# Mutating a nanobody against a LysR family regulator

The surface this nanobody covers is largely helical, with aromatic side chains lying among charged ones. It belongs to the target, a LysR family transcriptional regulator from Candidatus Altarchaeota, and the sequence shown may be just one domain.

Target sequence: MKPRARIWIEDRGKPLFGDGKIALLETIEWFGSMNRAAQEFGMSYLHAQKKIKTLEKRLGVKLVETTVGGKHGGGSKLTGKGRRLIKNYKKFRDEVDAVMQKMWDLLLQRRASPSL

Starting nanobody: QVQLQESGGGLVQAGSSLRLACAATGSISSINLMGWYRQAPGKQRGMVAIIVKDYFTNYADSVKGRFTISRDNAKNTVYLQMNSLKPEDTATYYCHAVVKLEGSTSSIPDVYWGQGTQVTVSS

Co-folded model of the target and the binder:
Amino acid sequence: MKPRARIWIEDRGKPLFGDGKIALLETIEWFGSMNRAAQEFGMSYLHAQKKIKTLEKRLGVKLVETTVGGKHGGGSKLTGKGRRLIKNYKKFRDEVDAVMQKMWDLLLQRRASPSL
Amino acid sequence: QVQLQESGGGLVQAGSSLRLACAATGSISSINLMGWYRQAPGKQRGMVAIIVKDYFTNYADSVKGRFTISRDNAKNTVYLQMNSLKPEDTATYYCHAVVKLEGSTSSIPDVYWGQGTQVTVSS
Repeated sequence: MKPRARIWIEDRGKPLFGDGKIALLETIEWFGSMNRAAQEFGMSYLHAQKKIKTLEKRLGVKLVETTVGGKHGGGSKLTGKGRRLIKNYKKFRDEVDAVMQKMWDLLLQRRASPSL
Repeated sequence: QVQLQESGGGLVQAGSSLRLACAATGSISSINLMGWYRQAPGKQRGMVAIIVKDYFTNYADSVKGRFTISRDNAKNTVYLQMNSLKPEDTATYYCHAVVKLEGSTSSIPDVYWGQGTQVTVSS
């Protein structure tokens, strides 16, 4: 058995980001393109852009920068703060998962005597 | 370089379950994303479910709560458990993977598609 949870970060009582927005940002970095990342997530470019812009506005920092290259060039990549956000969130997520597993193993499975 | 082998499709009655599997083989350094897309006749190919590394899953609204994607990292295999199938789920289902190849110096990952497996749900 393996414990699972959904986790997200809130600000002023409203969801800010979680696994989904982090995965979208990571995919943007992989492809160097917000449009390509949006396609992988089955959403429109405008929907992906809106999600990222809203996050940037609420954080007060830029996470994605667009490289100007005309009609056939250009793309998107993460800023240094964008990469740091991914790294810090994933470390936070990993530590939470480890604690959940430890608590499950220590408190619940160790009590798997006849009383369960 | 990478091959995606799908299995588990077929013809079933509405309300039935099917489990699709897709194994990725080849010179793979890491798998960034695996997923399932589907295409009905006359429609464009659309996302059904994706799994990003080990931490994030996403589903099309039309299958949410009925379909479950999972991954076996030891086998580089993704599964799609399809419960409560409806005639509207009838389509060719394609495995999809975004991978980094062994020895690649490119920053852009490689994209692969399977041949497709037919799922037909009769009323």

Every structure and outcome here is computed, and none has been confirmed by experiment. Numbering runs sequentially along each chain and follows no antibody scheme. Target residues are labelled as such, and all others are the binder's. Each variant is made from the working design, the best so far.

## L33→F

Q: L33 in CDR1 only grazes target E40. Does the L33→F variant show enhanced predicted affinity over the starting design?

A: No, diminished, so L33 stays. F33 rests against target E40, but H96 loses its packing on that glutamate, suggesting that the ring crowds a useful neighbour.

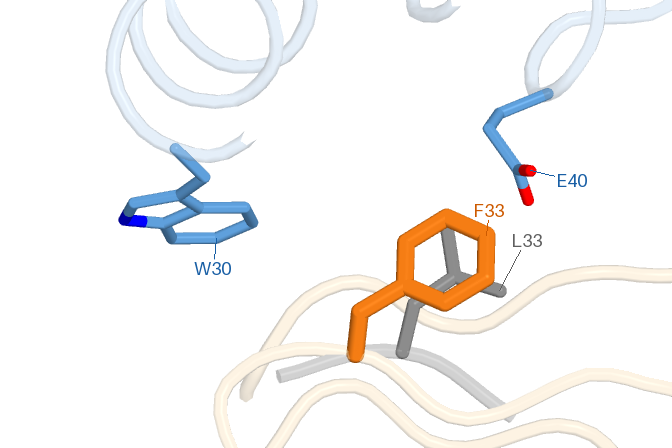
L33→F beside target W30 and E40, with the old side chain gray, the new one orange and target residues blue. Throughout, dashed lines are the polar contacts of just the one model drawn; some don't hold up in repeat predictions, and the text doesn't count them.

## N32→S/Y55→F

Q: N32 in CDR1 touches target W30. Y55 in CDR2 lies against target D19 and A23 and hydrogen-bonds to target E26. Is N32→S/Y55→F expected to be affinity-enhancing or affinity-reducing?

A: Expected to be strongly reducing, and the pair is dropped. Both positions keep their packing, but the hydrogen bond disappears, and V52 and K53 leave target W30. The missing tyrosine hydroxyl is a plausible cause, although S32 may contribute.

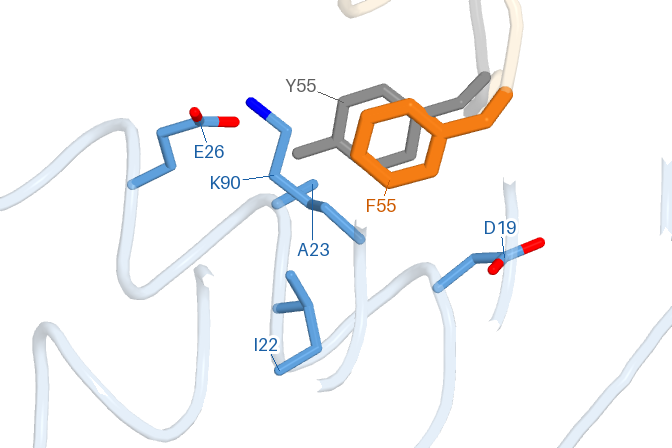
Y55→F with target D19, I22, A23, E26 and K90.

## N32→R/I108→L

Q: N32 sits against target W30, which I108 in CDR3 only brushes. Does N32→R/I108→L confer improved predicted recognition of the target?

A: Yes, predicted recognition improves, and both mutations join the working design. R32 still meets target W30, L108 has no lasting contact, and Y55 gains packing against target K90. Arginine's long side chain may suit the indole ring, but neither mutation can be credited alone.

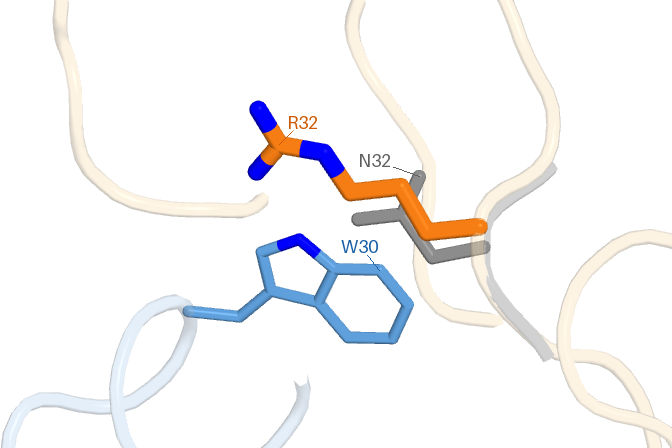
N32→R beside target W30.

## I50→P/Y55→K/V98→E

Q: I50 in CDR2 touches target F41, and V98 in CDR3 touches target F31. Y55 contacts target D19, A23, E26 and K90. Does I50→P/Y55→K/V98→E show enhanced predicted affinity over the working design?

A: No, greatly diminished, and it is discarded. The binder cannot be placed reliably, so contacts offer no explanation. Proline may distort the strand, while the new charges may fit poorly where uncharged side chains sat.

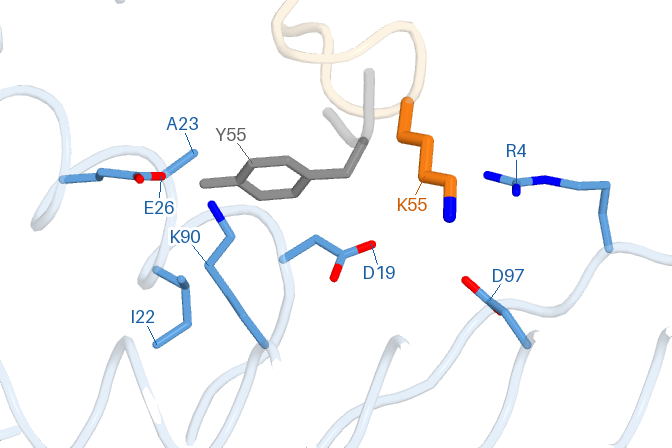
Y55→K overlaid on the earlier design's pose, near target D19, A23, E26 and K90.

## L33→P

Q: L33 now lightly touches target W30 and E40. Is L33→P expected to enhance or reduce affinity?

A: Expected to reduce it sharply, so L33 stays. No dependable binding geometry emerges. Proline lacks an amide hydrogen and restricts the backbone, which may disturb the end of CDR1.

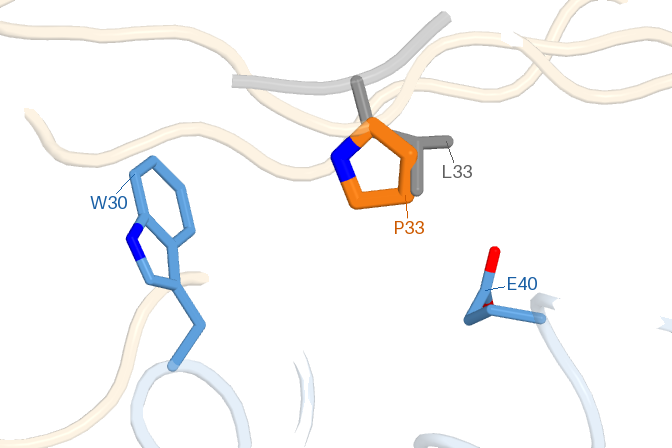
L33→P beside target W30 and E40.

## L33→I/K53→E/E102→P

Q: L33 grazes target W30 and E40. K53 in CDR2 touches target W30 and forms a salt bridge with target E26, but lies near the like-charged target K90. E102 in CDR3 has no stable contact. Does L33→I/K53→E/E102→P improve modelled recognition?

A: Yes, modelled recognition improves, and all three are carried forward. I33 packs against target W30 and E40. E53 stays on target W30 and pairs with target K90, at the price of a like charge near target E26. Y37 and I50 gain packing on target E40, Y55 trades target K90 for target R93, and V111 leaves target F31. Closer packing or the exchanged salt bridge could explain the gain, and an indirect effect of P102 is also possible.

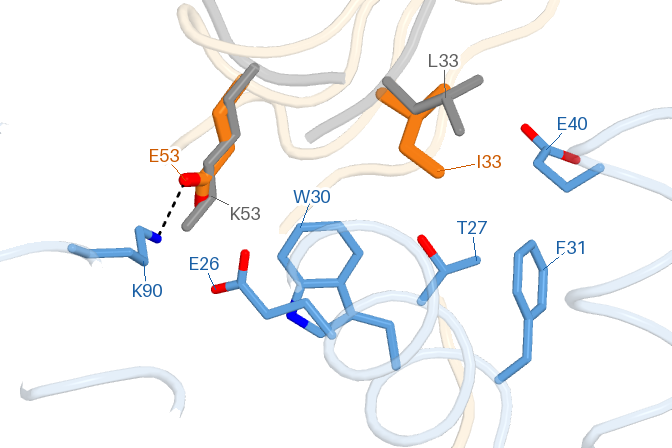
K53→E and L33→I with target E26, W30, E40 and K90.

## F56→Q

Q: F56 in CDR2 nestles among target D19, G20, A23 and F41. Does the F56→Q variant show enhanced predicted affinity?

A: No, diminished, and F56 is retained. Q56 hydrogen-bonds to the backbone of target G20 but loses target F41. V52 and N58 now pack against that residue, while N58 loses its bond to the backbone there and Y37 its packing on target E40. The new polar contact apparently cannot replace an aromatic ring.

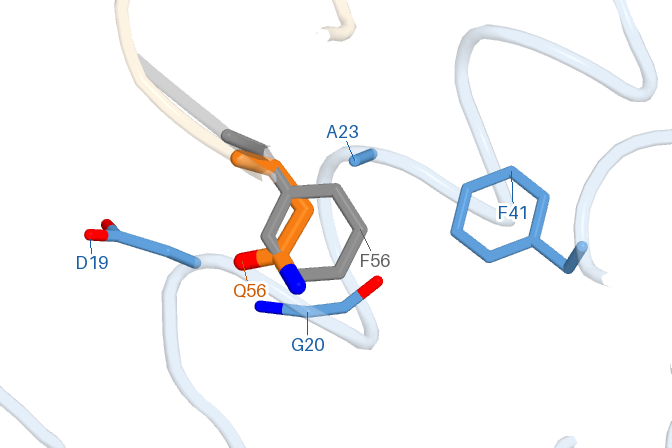
F56→Q among target D19, G20, A23 and F41.

## P109→G

Q: P109 in CDR3 rests on target W30 and F31. Is P109→G expected to be affinity-enhancing or affinity-reducing?

A: Expected to be enhancing, and G109 enters the working design. Its backbone hydrogen-bonds to that of target W30. S107 reaches target E29, while Y55 adds packing on target I22 and a bond to the backbone of target A23. Glycine's small size and flexibility probably let the loop settle closer.

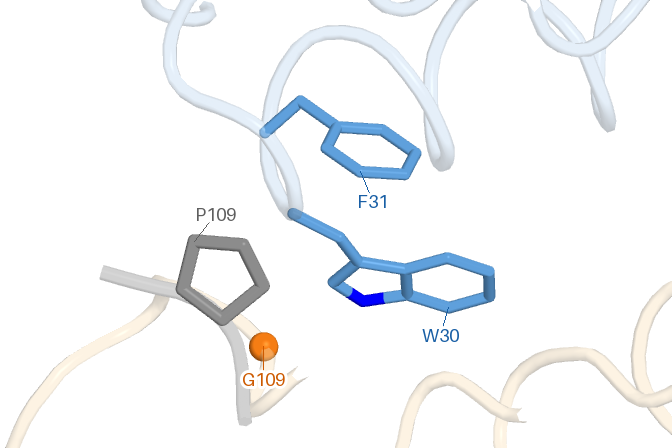
P109→G beside target W30 and F31.

## R32→H/V111→E

Q: R32 contacts target W30, and V111 in CDR3 is back against target F31. Does R32→H/V111→E confer improved predicted recognition?

A: No; predicted recognition is about the same, and neither is kept. H32 touches target E26, T27 and W30 and hydrogen-bonds to the threonine. E111 keeps target F31 and forms a salt bridge with target R36, but sits near target E40. K100 gains target W30, while I33, V52 and E53 lose it. Repulsion and lost packing may cancel the gains.

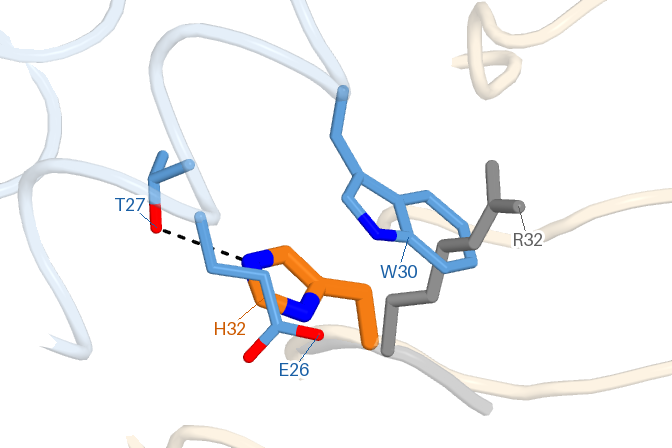
R32→H with target E26, T27 and W30.

## Y55→D/S107→T/L108→F

Q: Y55 packs against target D19, I22 and A23 and hydrogen-bonds to target A23 and E26. In CDR3, S107 touches target E29, and L108 skims target E29 through G32. Does Y55→D/S107→T/L108→F show enhanced computed affinity?

A: No, greatly diminished, and it is set aside. Its placement is too uncertain to read contacts from. Aspartate near the acidic target D19 and E26 is one likely liability, though the CDR3 mutations may matter too.

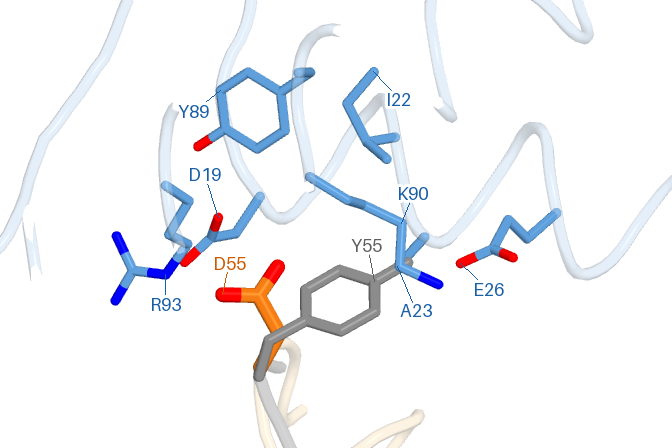
Y55→D overlaid on the earlier design's pose, near target D19, I22, A23 and E26.

## F56→K/L108→V/G109→F

Q: F56 contacts target D19, G20, A23 and F41, L108 skims target E29 through G32, and G109 bonds to the backbone of target W30. Is F56→K/L108→V/G109→F expected to enhance or reduce affinity?

A: Expected to reduce it severely, so none is kept. The complex has no trustworthy arrangement. Losing F56 and G109, each favored in a single-mutation comparison, could account for this.

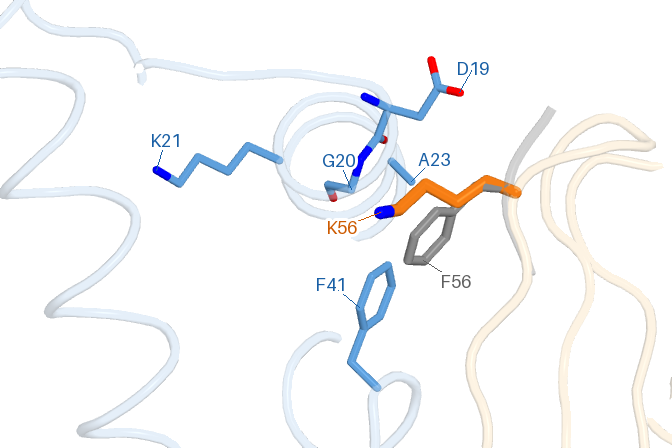
F56→K overlaid on the earlier design's pose, near target D19, G20, A23 and F41.

## L108→P

Q: L108 makes only glancing contact with target E29 through G32. Does L108→P improve predicted recognition?

A: No, predicted recognition worsens, and L108 stays. P108 meets target F31, but S107 loses target E29 and M47 loses target F41. A stiffer backbone may shift the loop and how the binder sits.

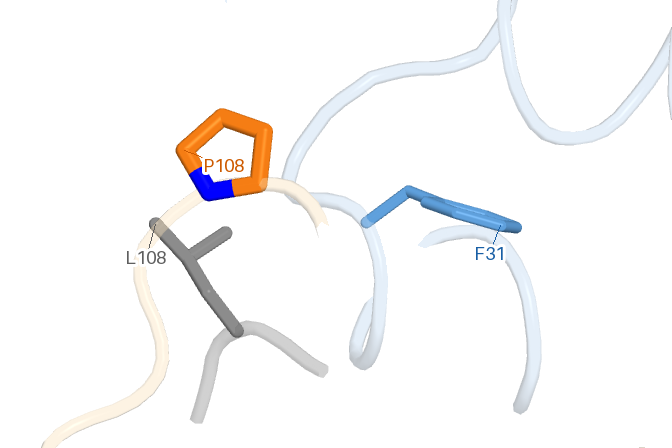
L108→P beside target F31, with the old binder overlaid on the new pose.

## S107→T

Q: S107 lies against target E29. Does the S107→T variant show enhanced predicted affinity over the working design?

A: No, comparable, and S107 remains. T107 makes the same contact, so the added methyl group seems to be tolerated without contributing much.

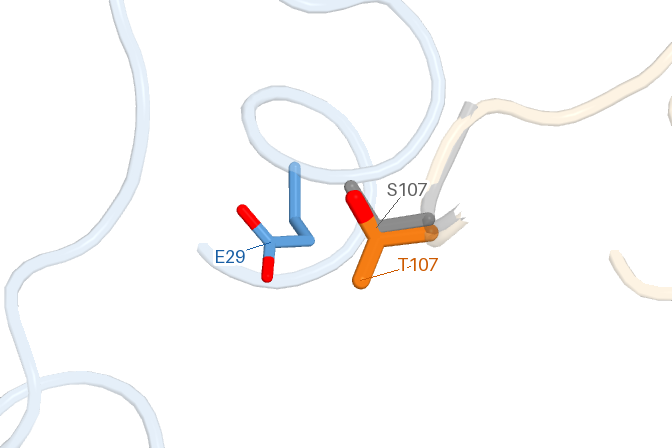
S107→T beside target E29.

## Y55→L/H96→M

Q: Y55 engages target D19, I22, A23 and E26. H96 in CDR3 packs against and hydrogen-bonds to target E40. Is Y55→L/H96→M expected to be affinity-enhancing or affinity-reducing?

A: Expected to be strongly reducing, and both are dropped. No reliable pose is found. Neither new side chain can donate a hydrogen bond to glutamate, so either mutation could be responsible.

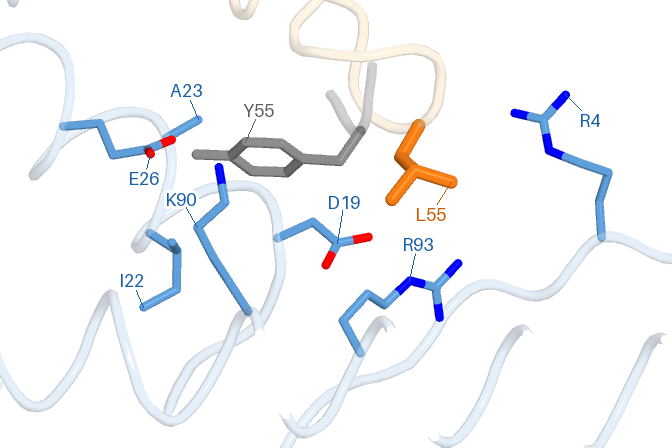
Y55→L with target D19, I22, A23 and E26.

## L108→K/G109→Y

Q: L108 brushes target E29 through G32, and G109 shares a backbone hydrogen bond with target W30. Does L108→K/G109→Y confer improved modelled recognition?

A: No, modelled recognition worsens, and the working design stands. K108 only grazes target W30. Y109 packs against target F31 and hydrogen-bonds to target R36, but the backbone bond is gone, S107 leaves target E29 and V111 leaves target F31. The bulky ring may hold the loop away.

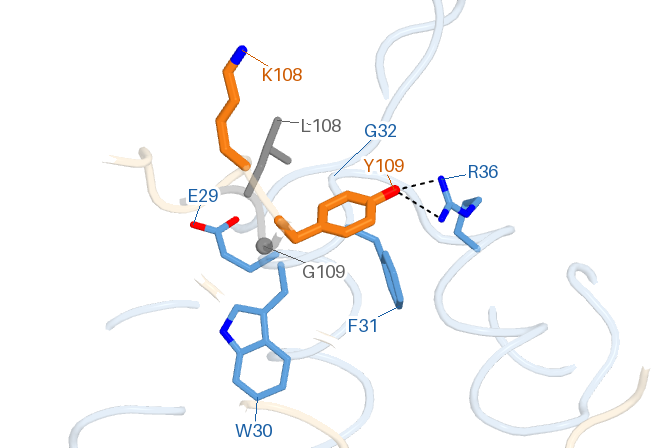
G109→Y and L108→K with target E29, W30, F31, G32 and R36.

## E53→Y/Y55→N

Q: E53 touches target W30, pairs with target K90 and lies near target E26. Y55 contacts target D19, I22, A23 and E26. Does E53→Y/Y55→N show enhanced predicted affinity?

A: No, greatly diminished, so neither is adopted. The binder's position becomes uncertain. Tyrosine cannot keep the salt bridge and asparagine offers less reach and packing surface, so both may contribute.

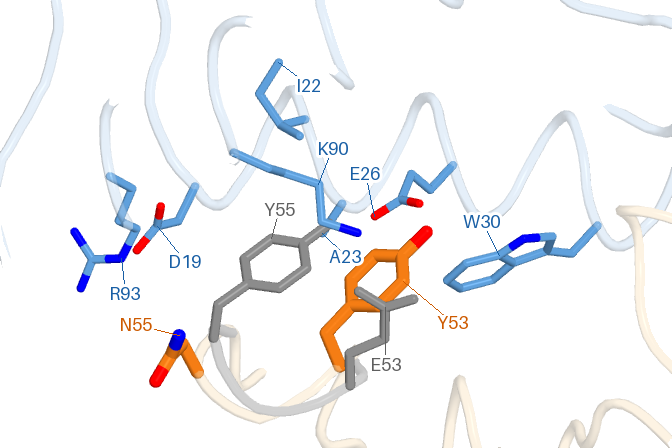
Y55→N and E53→Y overlaid on the earlier design's pose, near target A23, E26, W30 and K90.

## I50→F/V111→L

Q: I50 rests on target E40 and F41, and V111 on target F31. Is I50→F/V111→L expected to enhance or reduce affinity?

A: Expected to reduce it greatly, and the pair is discarded. Both larger residues keep their partners, but M47 loses target F41, H96 its packing on target E40, and Y55 its bond to target A23. Extra bulk at either position may wedge the surfaces apart.

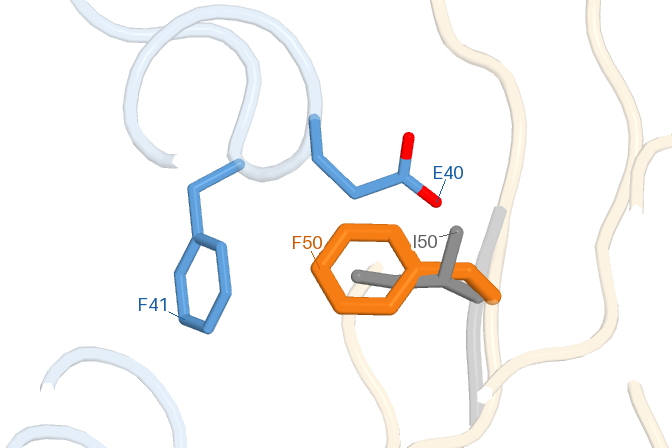
I50→F beside target E40 and F41.

## Y55→R/S107→K

Q: Y55 contacts target D19, I22, A23 and E26, and S107 touches target E29. Does Y55→R/S107→K improve predicted recognition?

A: No, predicted recognition worsens sharply, and neither is kept. R55 forms salt bridges with target D94 and D97 and lies against the like-charged target R93, while K107 merely grazes target E29 and W30. R32 pairs with target E26 near target K90, M47 moves from target F41 to target G42, I33 loses target W30, and Y37 loses its bond to target E40. The new salt bridges apparently do not repay this rearrangement.

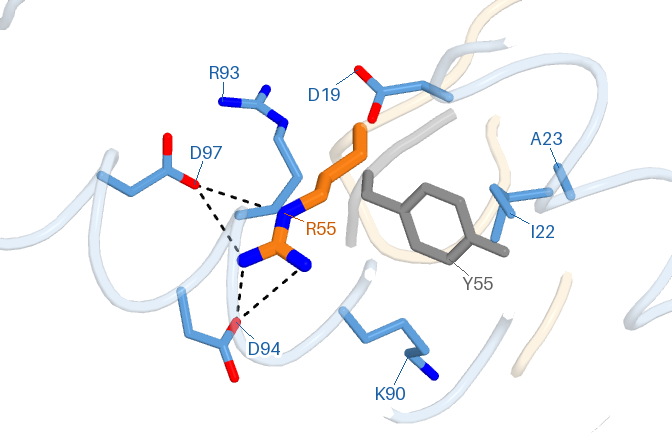
Y55→R with target D19, A23, R93, D94 and D97.

## I33→Q/Y55→F/F56→L

Q: I33 touches target W30 and E40. Y55 and F56 together cover target D19, G20, I22, A23, E26 and F41. Does I33→Q/Y55→F/F56→L show enhanced computed affinity?

A: No, greatly diminished, and the working design is unchanged. Without a credible pose, the cause is open. Added polarity at position 33, the lost hydroxyl at 55 and the lost ring at 56 are all candidates.

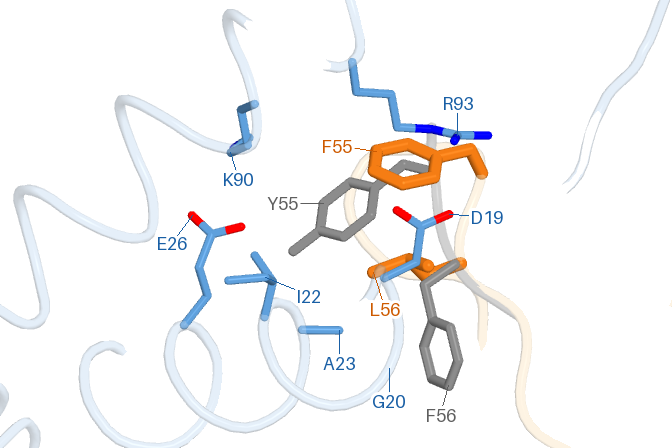
Y55→F and F56→L overlaid on the earlier design's pose, near target D19, G20, A23 and E26.

## N32→R/L33→I/K53→E/E102→P/I108→L/P109→G

These mutations make up the best design overall, which has a confidently modelled interface and is predicted to bind far better than the start.

Final nanobody: QVQLQESGGGLVQAGSSLRLACAATGSISSIRIMGWYRQAPGKQRGMVAIIVEDYFTNYADSVKGRFTISRDNAKNTVYLQMNSLKPEDTATYYCHAVVKLPGSTSSLGDVYWGQGTQVTVSS

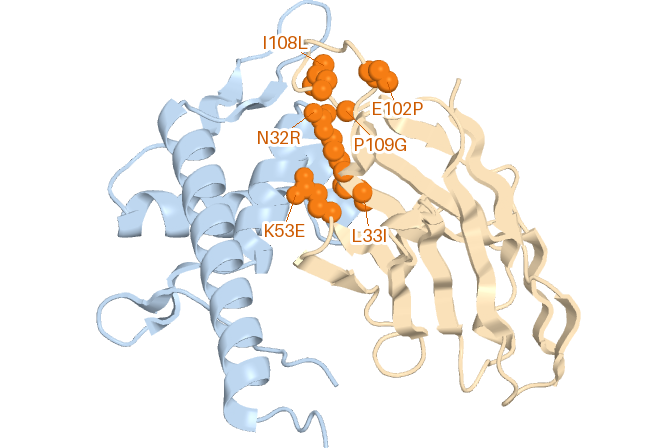
The final complex, with the target pale blue, the binder pale orange and side chains that differ from the start as orange spheres.

## What this target wants from a binder

The predictions favor an aromatic pair in CDR2 against the target helix running through D19 to E26. Y55 supplies packing and hydrogen bonds, and every variant replacing it fares far worse, although it is never mutated alone. F56 spans from that helix to target F41 and outperforms glutamine.

Around target W30, F31, E40 and F41, they favor moderately sized hydrophobic residues (I33, M47, I50, V52, V98 and V111), with Y37 and H96 hydrogen-bonding to target E40. R32 on target W30 and E53 paired with target K90 belong to successful combinations, though their separate worth is unknown. In CDR3, glycine is favored at 109, where the backbone meets target W30, and either serine or threonine suits 107.

The predictions argue against proline at 33 or 108, phenylalanine at 33, and enlarging 50 and 111 together. They also give no reward to variants that add salt bridges or hydrogen bonds while displacing much of the established packing.